Side-chain changes in a minibinder against PaaI

The target was the bacterial hydroxyphenylacetyl-CoA thioesterase PaaI.

Target sequence: MWEQDSASKAAGLELVSVQPGSAQVKLLVEQRHANGHGICHGGYTFTLADTAFAFACNSYNQFAVAQHNTITYLKAASIGDELTATAQEVYRASRSGVYDVTVTDQSTEIVAVFRGHCRTIRGQFFTE

Starting binder sequence: SAEEVLEKALAEMVERNKPEVERIVRENGVKKRQLLPALVVFQDPNDPGLARVMLGVAWEAGGKWHEKELAAREYPKELLEEYVQ

Predicted starting complex, target first:
């Protein structure tokens, strides 16, 4: 029996959807994500946004790896909040991609904004 | 270059793990095109001098998303520094 372990599963992230150039991932904020004041650590918010970015930029049959990411935290998240990261393609040409990720809470208020830059590498998963 | 290292690693990991991909397809009743592969590069949590290159795959079946690591390799971090998250 396989033991599956990934950063997204260890953090409790749930992939909601993937389409060409976009993705949604969600996280229910629990005690394990929070500091002693019940505030979600920014690292989990980052991981949530980065995961949505990764699925969006890899949504084609062409591998892409992250080169540079930035995040701006706009609102604290608390235990009980349901955070949704929505990645959308801004630019894709040649070997470069730029994706904006907006993290919102259950009230659709913006918690963070993230921009990811990726670069395609040669190789395909499907060789049909 | 770092990119060439990743490209070679990817090609070898995909080729070596084709039987596992076929097993996933068969066991989950999905088509190959429903598989969403990803290559992730990150610092090894147990050895900060190493970067880990992981090939994973995700798919939707039975109304839920599934994920599995197919392969991983480790490299000196400085070789892949521009891609380490």
């Amino acid at each position: 029996m396989w033991e599956q372990d990934s950063a997204s599963k260890a953090a409790g992230l749930e992939l909601v959807s993937v389409q060409p150039g976009s993705a949604q991932v969600k996280l229910l904020v629990e005690q394990r994500h929070a500091n002693g004041h019940g505030i979600c650590h920014g690292g989990y918010t980052f991981t949530l946004a980065d995961t949505a970015f990764a699925f969006a930029c890899n949504s084609y049959n062409q591998f892409a790896v992250a080169q540079h990411n930035t995040i701006t935290y706009l609102k604290a998240a608390s235990i009980g909040d349901e955070l949704t990261a929505t990645a959308q393609e801004v630019y894709r040409a040649s070997r470069s991609g730029v994706y904006d990720v907006t993290v919102t809470d259950q009230s659709t208020e913006i918690v963070a904004v993230f921009r990811g830059h990726c670069r395609t590498i040669r190789g395909q998963f499907f060789t049909e | 270059s770092a990119e060439e290292v990743l490209e070679k690693a990817l090609a070898e990991m995909v080729e070596r793990n084709k039987p596992e991909v076929e097993r996933i397809v068969r066991e989950n009743g999905v088509k190959k095109r429903q598989l969403l592969p990803a290559l992730v590069v990150f610092q090894d949590p147990n050895d900060p001098g190493l970067a880990r290159v992981m090939l994973g795959v995700a798919w939707e079946a039975g109304g839920k998303w599934h994920e599995k690591e197919l392969a991983a390799r480790e490299y000196p971090k400085e070789l892949l520094e521009e891609y380490v998250q």

All structures, and all verdicts on whether a change strengthened, weakened or maintained binding, were computed rather than measured.

The first candidate combined Leu10Phe and Lys18Leu in the binder's first helix. Leu10 had rested against target Phe63, Ile121 and Gly123, while Lys18 only grazed target Thr127. Predicted affinity fell, and the starting design remained the incumbent. No reliable pose emerged. The larger ring may have crowded the site, but the two changes could not be separated.

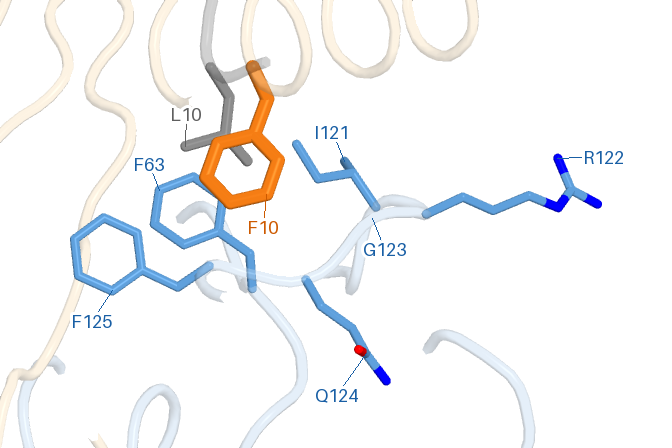
Leu10Phe near target Phe63, Ile121 and Gly123, with the old side chain gray, the new one orange and target residues blue. Each close-up shows one of several predicted models, with close polar atoms joined by dashes; the text follows the consensus of the predictions, so the two can differ.

Lys32Pro altered a loop residue that lay against target Phe126. The predicted effect was neutral, and the change was not kept. Proline touched the same ring, which suggested that this contact did not need lysine's charge.

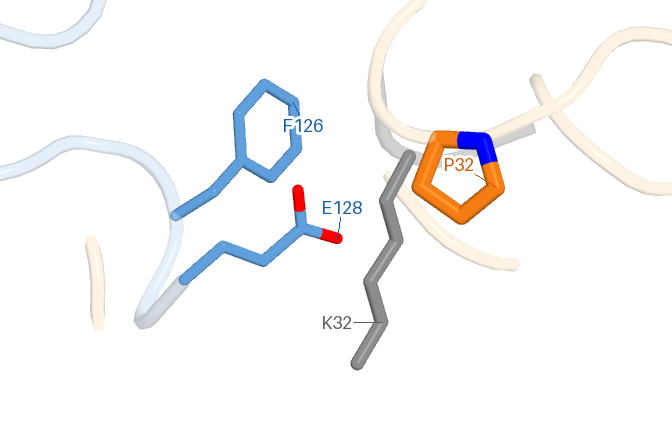
Lys32Pro beside target Phe126 and Glu128.

Leu39Ile came next, in the first strand, where leucine had contacted target Phe63 and Val65. Predicted affinity rose sharply, making this candidate the incumbent. Isoleucine held both contacts and added target Asn58. Binder Glu3 and Leu6 also gained contact with target Ile121, although the first helix lost a few other interactions. Isoleucine branches close to the backbone and generally suits strands, so it may have steadied this one while fitting the hydrophobic patch more closely.

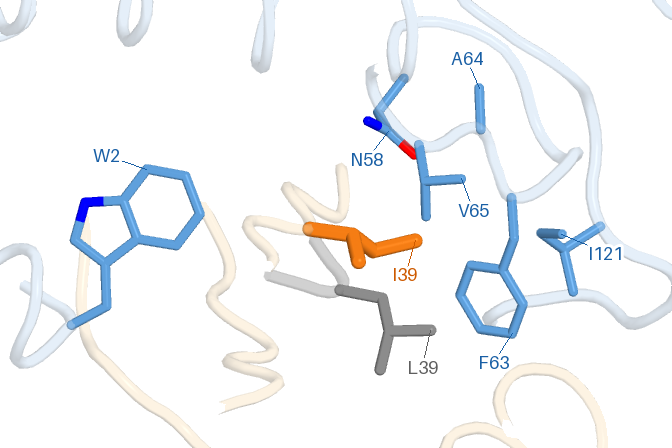
Leu39Ile among target Asn58, Phe63 and Val65.

In the second strand, Val57Leu lengthened a side chain that touched target Phe125. The predicted effect was positive, and the change was carried forward. Leucine kept the same partner, and binder Ala38 now met target Ala54, while two contacts from the first helix dropped away. The extra carbon plausibly filled the space beside the aromatic ring better.

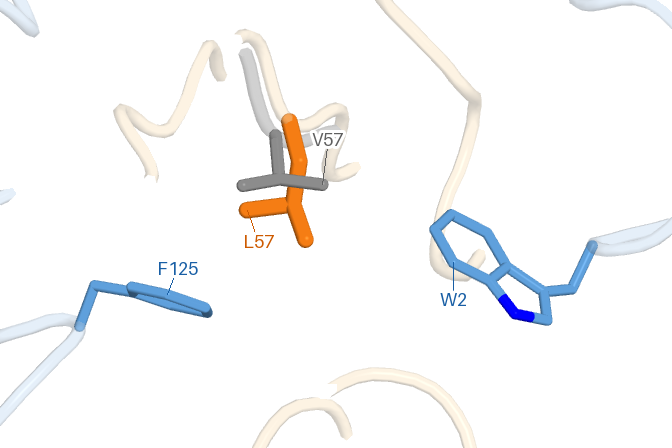
Val57Leu with target Trp2 and Phe125.

Tyr83Trp enlarged a ring in the second helix that lay on target Val65, Gln67 and Arg119. Predicted affinity held about level, so tyrosine stayed. Tryptophan additionally reached target Ile121, but binder Leu6 lost its packing and binder Glu3 lost its salt bridge to target Arg119. The gains and losses may have cancelled.

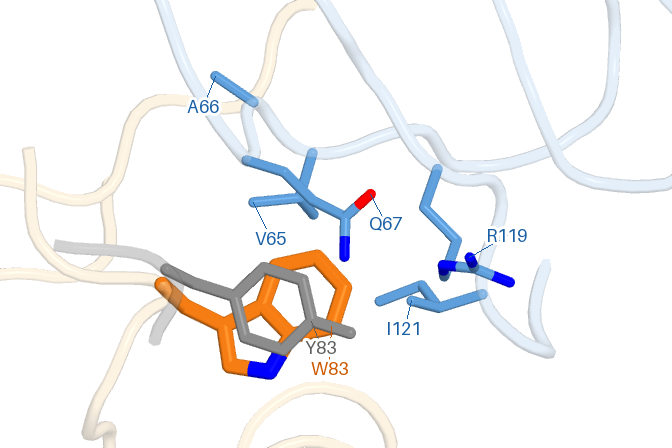
Tyr83Trp near target Val65, Gln67, Arg119 and Ile121.

Lys68Trp replaced a third-strand lysine that leaned on target Glu3. The predicted effect was negative, and the incumbent stood. Tryptophan touched target Glu3 and Gln4, but binder Gln85 lost its hydrogen bond to the backbone of target Ala66. Removing a positive charge beside a glutamate probably cost more than the added surface returned.

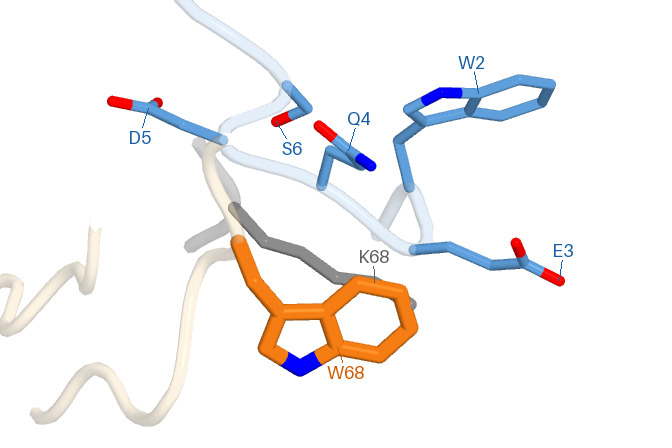
Lys68Trp beside target Glu3 and Gln4.

Lys68Val exchanged the same lysine, next to target Glu3, for a small branched residue. Predicted affinity fell, and lysine was retained. Valine made no lasting contact with the target. With both a large and a small neutral residue doing worse, lost charge complementarity was a reasonable shared explanation, though no salt bridge had been modelled there.

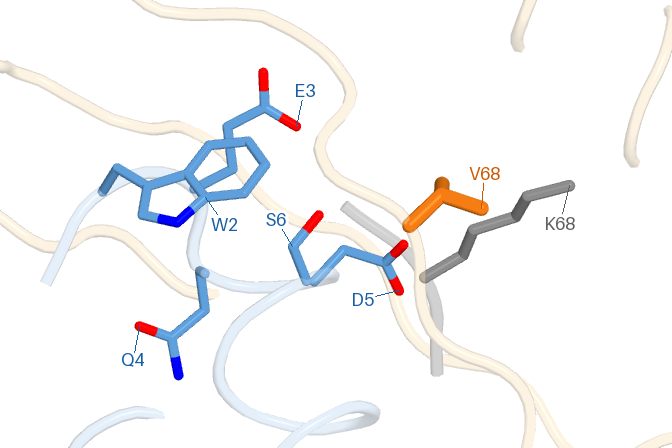
Lys68Val alongside target residues Trp2 through Ser6.

Ile39Tyr put an aromatic ring where isoleucine met target Asn58, Phe63 and Val65. Predicted affinity fell steeply, and isoleucine stayed. The complex could not be modelled with confidence. A site that accepted leucine and preferred isoleucine most likely lacked room for tyrosine's ring and hydroxyl.

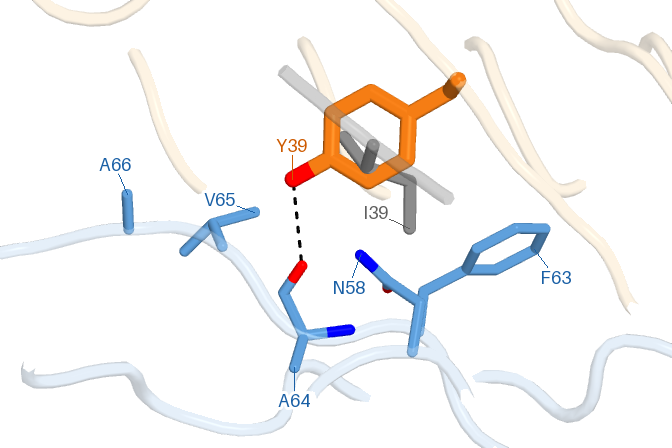
Ile39Tyr with target Asn58, Phe63 and Val65.

Leu6Met changed a first-helix residue in contact with target Val65 and Ile121. There was little predicted effect, and the change was dropped. Methionine reached both partners, so either hydrophobic side chain seemed adequate.

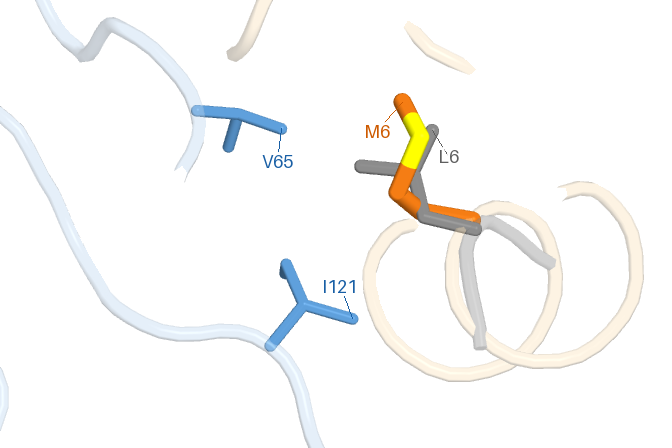
Leu6Met next to target Val65 and Ile121.

Glu7Gln and Ile24Arg were tried together in the first helix. Glu7 had lain against target Arg122, whereas Ile24 had no consistent target partner. The predicted effect was strongly negative, and neither was kept. Glutamine still touched target Arg122, the new arginine made no steady contact, and binder Leu35 lost target Phe125. Losing the acid or disturbing the binder's own fold could have contributed, but the contacts did not explain so large a fall.

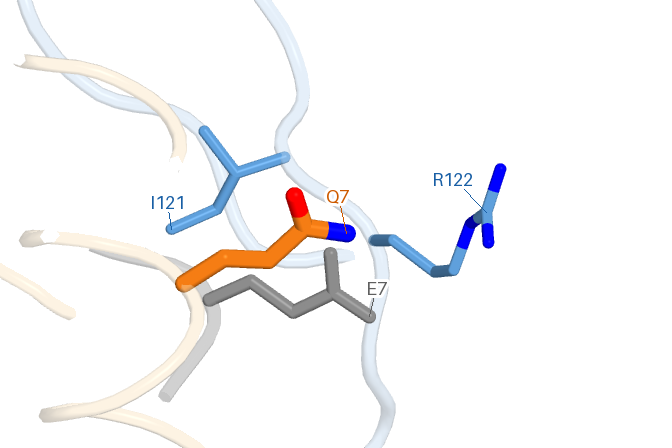
Glu7Gln near target Ile121 and Arg122.

Val40Phe enlarged a first-strand residue that had scarcely reached target Asp50 and Ala54. Predicted affinity rose, and this candidate became the incumbent. The ring settled against target Thr51 and Ala54 with no contacts changing elsewhere, apparently bridging a gap that valine was too short to fill.

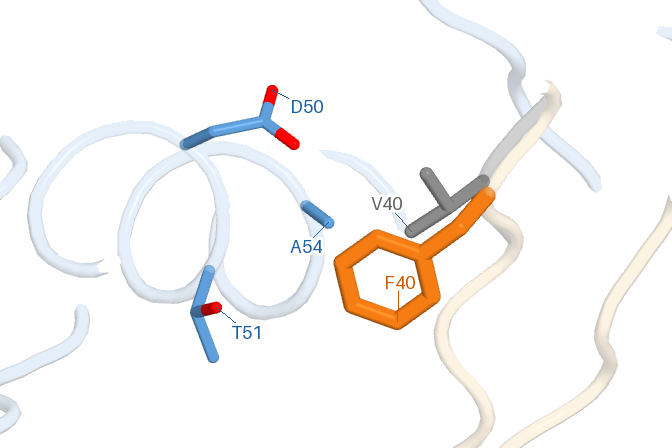
Val40Phe facing target Asp50, Thr51 and Ala54.

The next candidate paired Leu70Met in the third strand with Tyr83Phe. Leu70 had touched target Phe125, and Tyr83 at this stage touched target Val65 and Gln67. Predicted affinity was essentially unchanged, leaving the incumbent in place. Phenylalanine added target Arg119, and binder Glu82 formed a hydrogen bond to target Gln67, but methionine lost hold of target Phe125. A loss at one site may have masked a gain at the other.

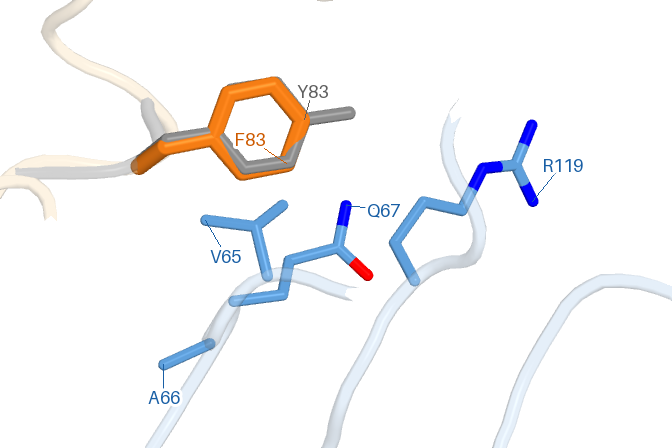
Tyr83Phe with target Val65, Gln67 and Arg119.

Glu7Thr was combined with the loop change Arg33Gln. Glu7 had contacted target Arg122, while Arg33 only brushed target Phe126 and Glu128. The pair was neutral in the prediction and was set aside. Threonine barely reached the target, whereas glutamine settled on target Phe126. Either these effects offset each other, or the acid at binder position 7 mattered little.

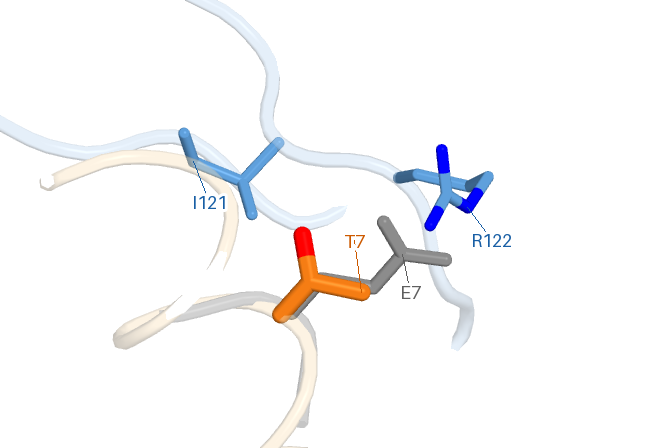
Glu7Thr beside target Ile121 and Arg122.

Leu36Val, in the first strand, was then paired with Tyr83Phe. Leu36 had rested on target Val18, and Tyr83 on target Val65 and Gln67. The predicted effect was positive, and both changes entered the incumbent. Valine kept target Val18 and added Ser59. Phenylalanine again reached target Arg119, and the bond from binder Glu82 to target Gln67 reappeared. A strand-friendly valine may have helped, as may having phenylalanine with binder Leu70 intact, but neither change was tested alone.

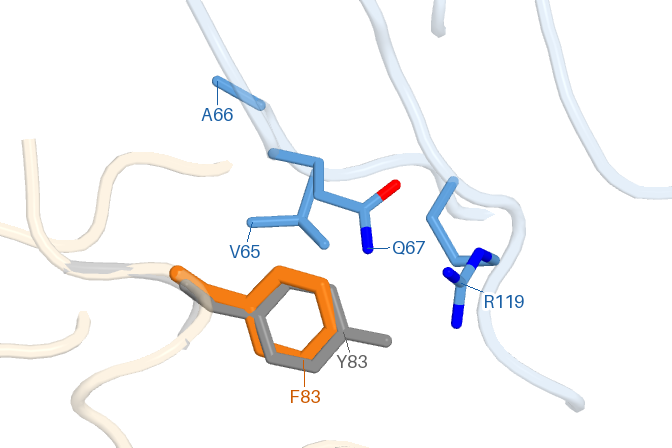
Tyr83Phe, here made alongside Leu36Val, near target Val65, Gln67 and Arg119.

Phe83Leu removed the ring that now covered target Val65, Gln67 and Arg119. Predicted affinity fell, so phenylalanine remained. Leucine only skimmed target Ala66 and Gln67, and binder Glu82 and Gln85 each lost a hydrogen bond. Since all three aromatic residues had been tolerated here, this surface appeared to need a broad, flat side chain.

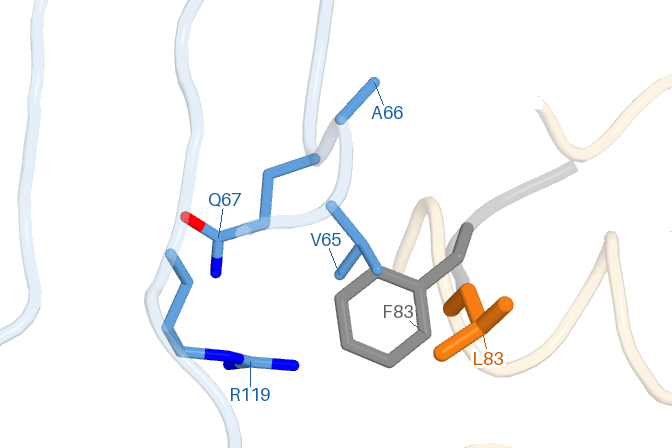
Phe83Leu with target Val65, Ala66, Gln67 and Arg119.

Glu7Asp and Phe40Pro came together. Glu7 had formed a salt bridge with target Arg122, and Phe40 had covered target Thr51 and Ala54. A large fall in predicted affinity ruled the pair out. Aspartate traded the salt bridge for a hydrogen bond to that arginine's backbone, proline made no stable target contact, and nearby binder Val36 and Pro37 each lost a partner. Proline was the likelier cause, since it removed the ring and tends to distort strands, although its effect was not isolated.

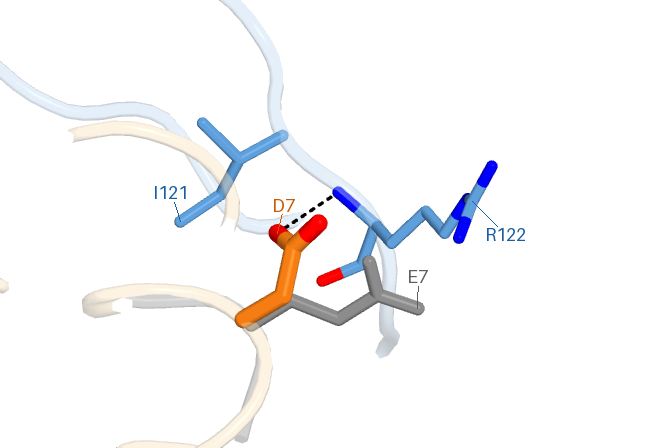
Glu7Asp next to target Ile121 and Arg122.

Phe40Glu placed an acid where the ring had met target Thr51 and Ala54. The predicted effect was negative, and phenylalanine was kept. Glutamate lost that packing and sat close to target Asp50, so charge repulsion probably added to the cost.

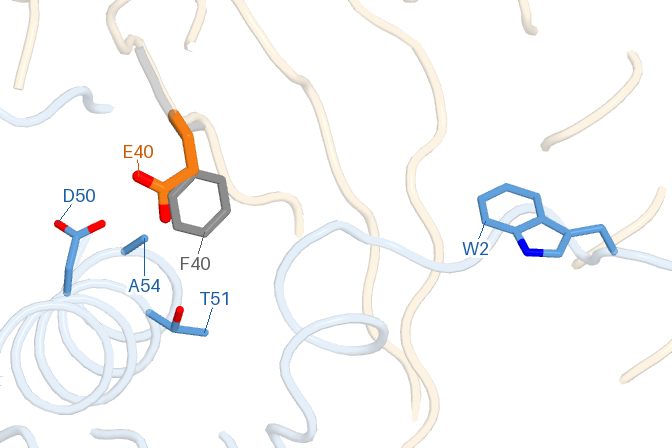
Phe40Glu facing target Asp50, Thr51 and Ala54.

Glu82Gly removed the second-helix side chain that hydrogen bonded to target Gln67. Predicted affinity hardly moved, and the incumbent stayed. Glycine made only glancing contact with target Ala66 and Gln67. The hydrogen bond seemed to be worth little, as is common when water can take a partner's place.

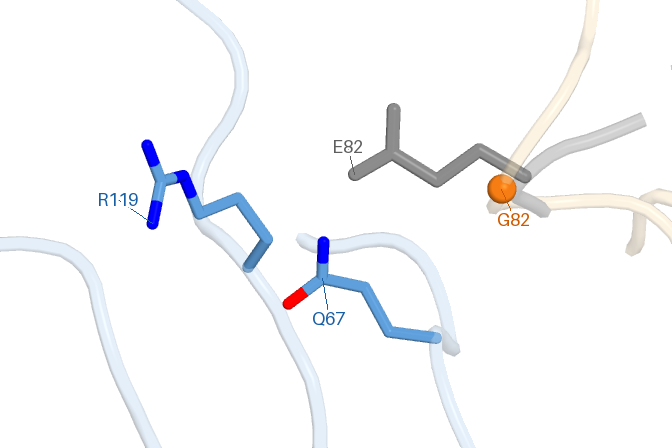
Glu82Gly near target Gln67 and Arg119.

The best design overall carried Leu36Val, Leu39Ile, Val40Phe, Val57Leu and Tyr83Phe. Its predicted affinity was far above that of the start, and its interface was modelled with confidence.

Final binder sequence: SAEEVLEKALAEMVERNKPEVERIVRENGVKKRQLVPAIFVFQDPNDPGLARVMLGLAWEAGGKWHEKELAAREYPKELLEEFVQ

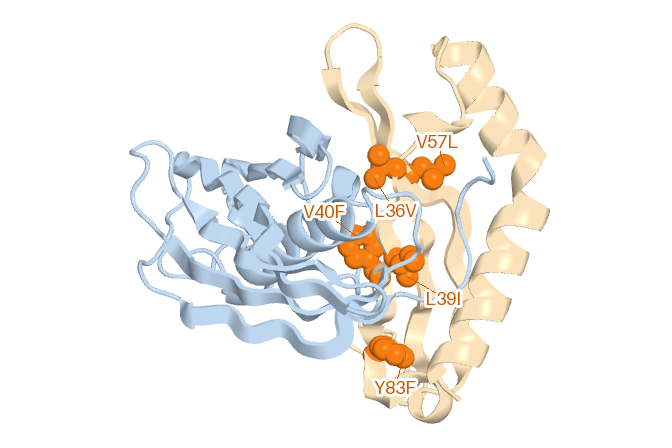
The whole final complex, with the target pale blue, the binder pale orange and the side chains that differ from the start as orange spheres.

Against this target, the predictions favored hydrophobic side chains of closely matched shape. The clearest preferences were binder Ile39 on target Phe63 and Val65, binder Phe40 on target Thr51 and Ala54, and binder Leu57 on target Phe125. They also favored an aromatic residue at binder position 83, across target Val65, Gln67 and Arg119, with phenylalanine there and valine at binder position 36 doing well as a pair. Lysine was preferred at binder position 68, near target Glu3, while binder positions 6, 32 and 82 tolerated the changes tried.

The predictions argued against a bulky ring at binder position 39, an acid at 40 beside target Asp50, losing the ring at 83, and hydrophobic replacements at 68. Proline at binder position 40 also looked best avoided, though that evidence came from a paired change.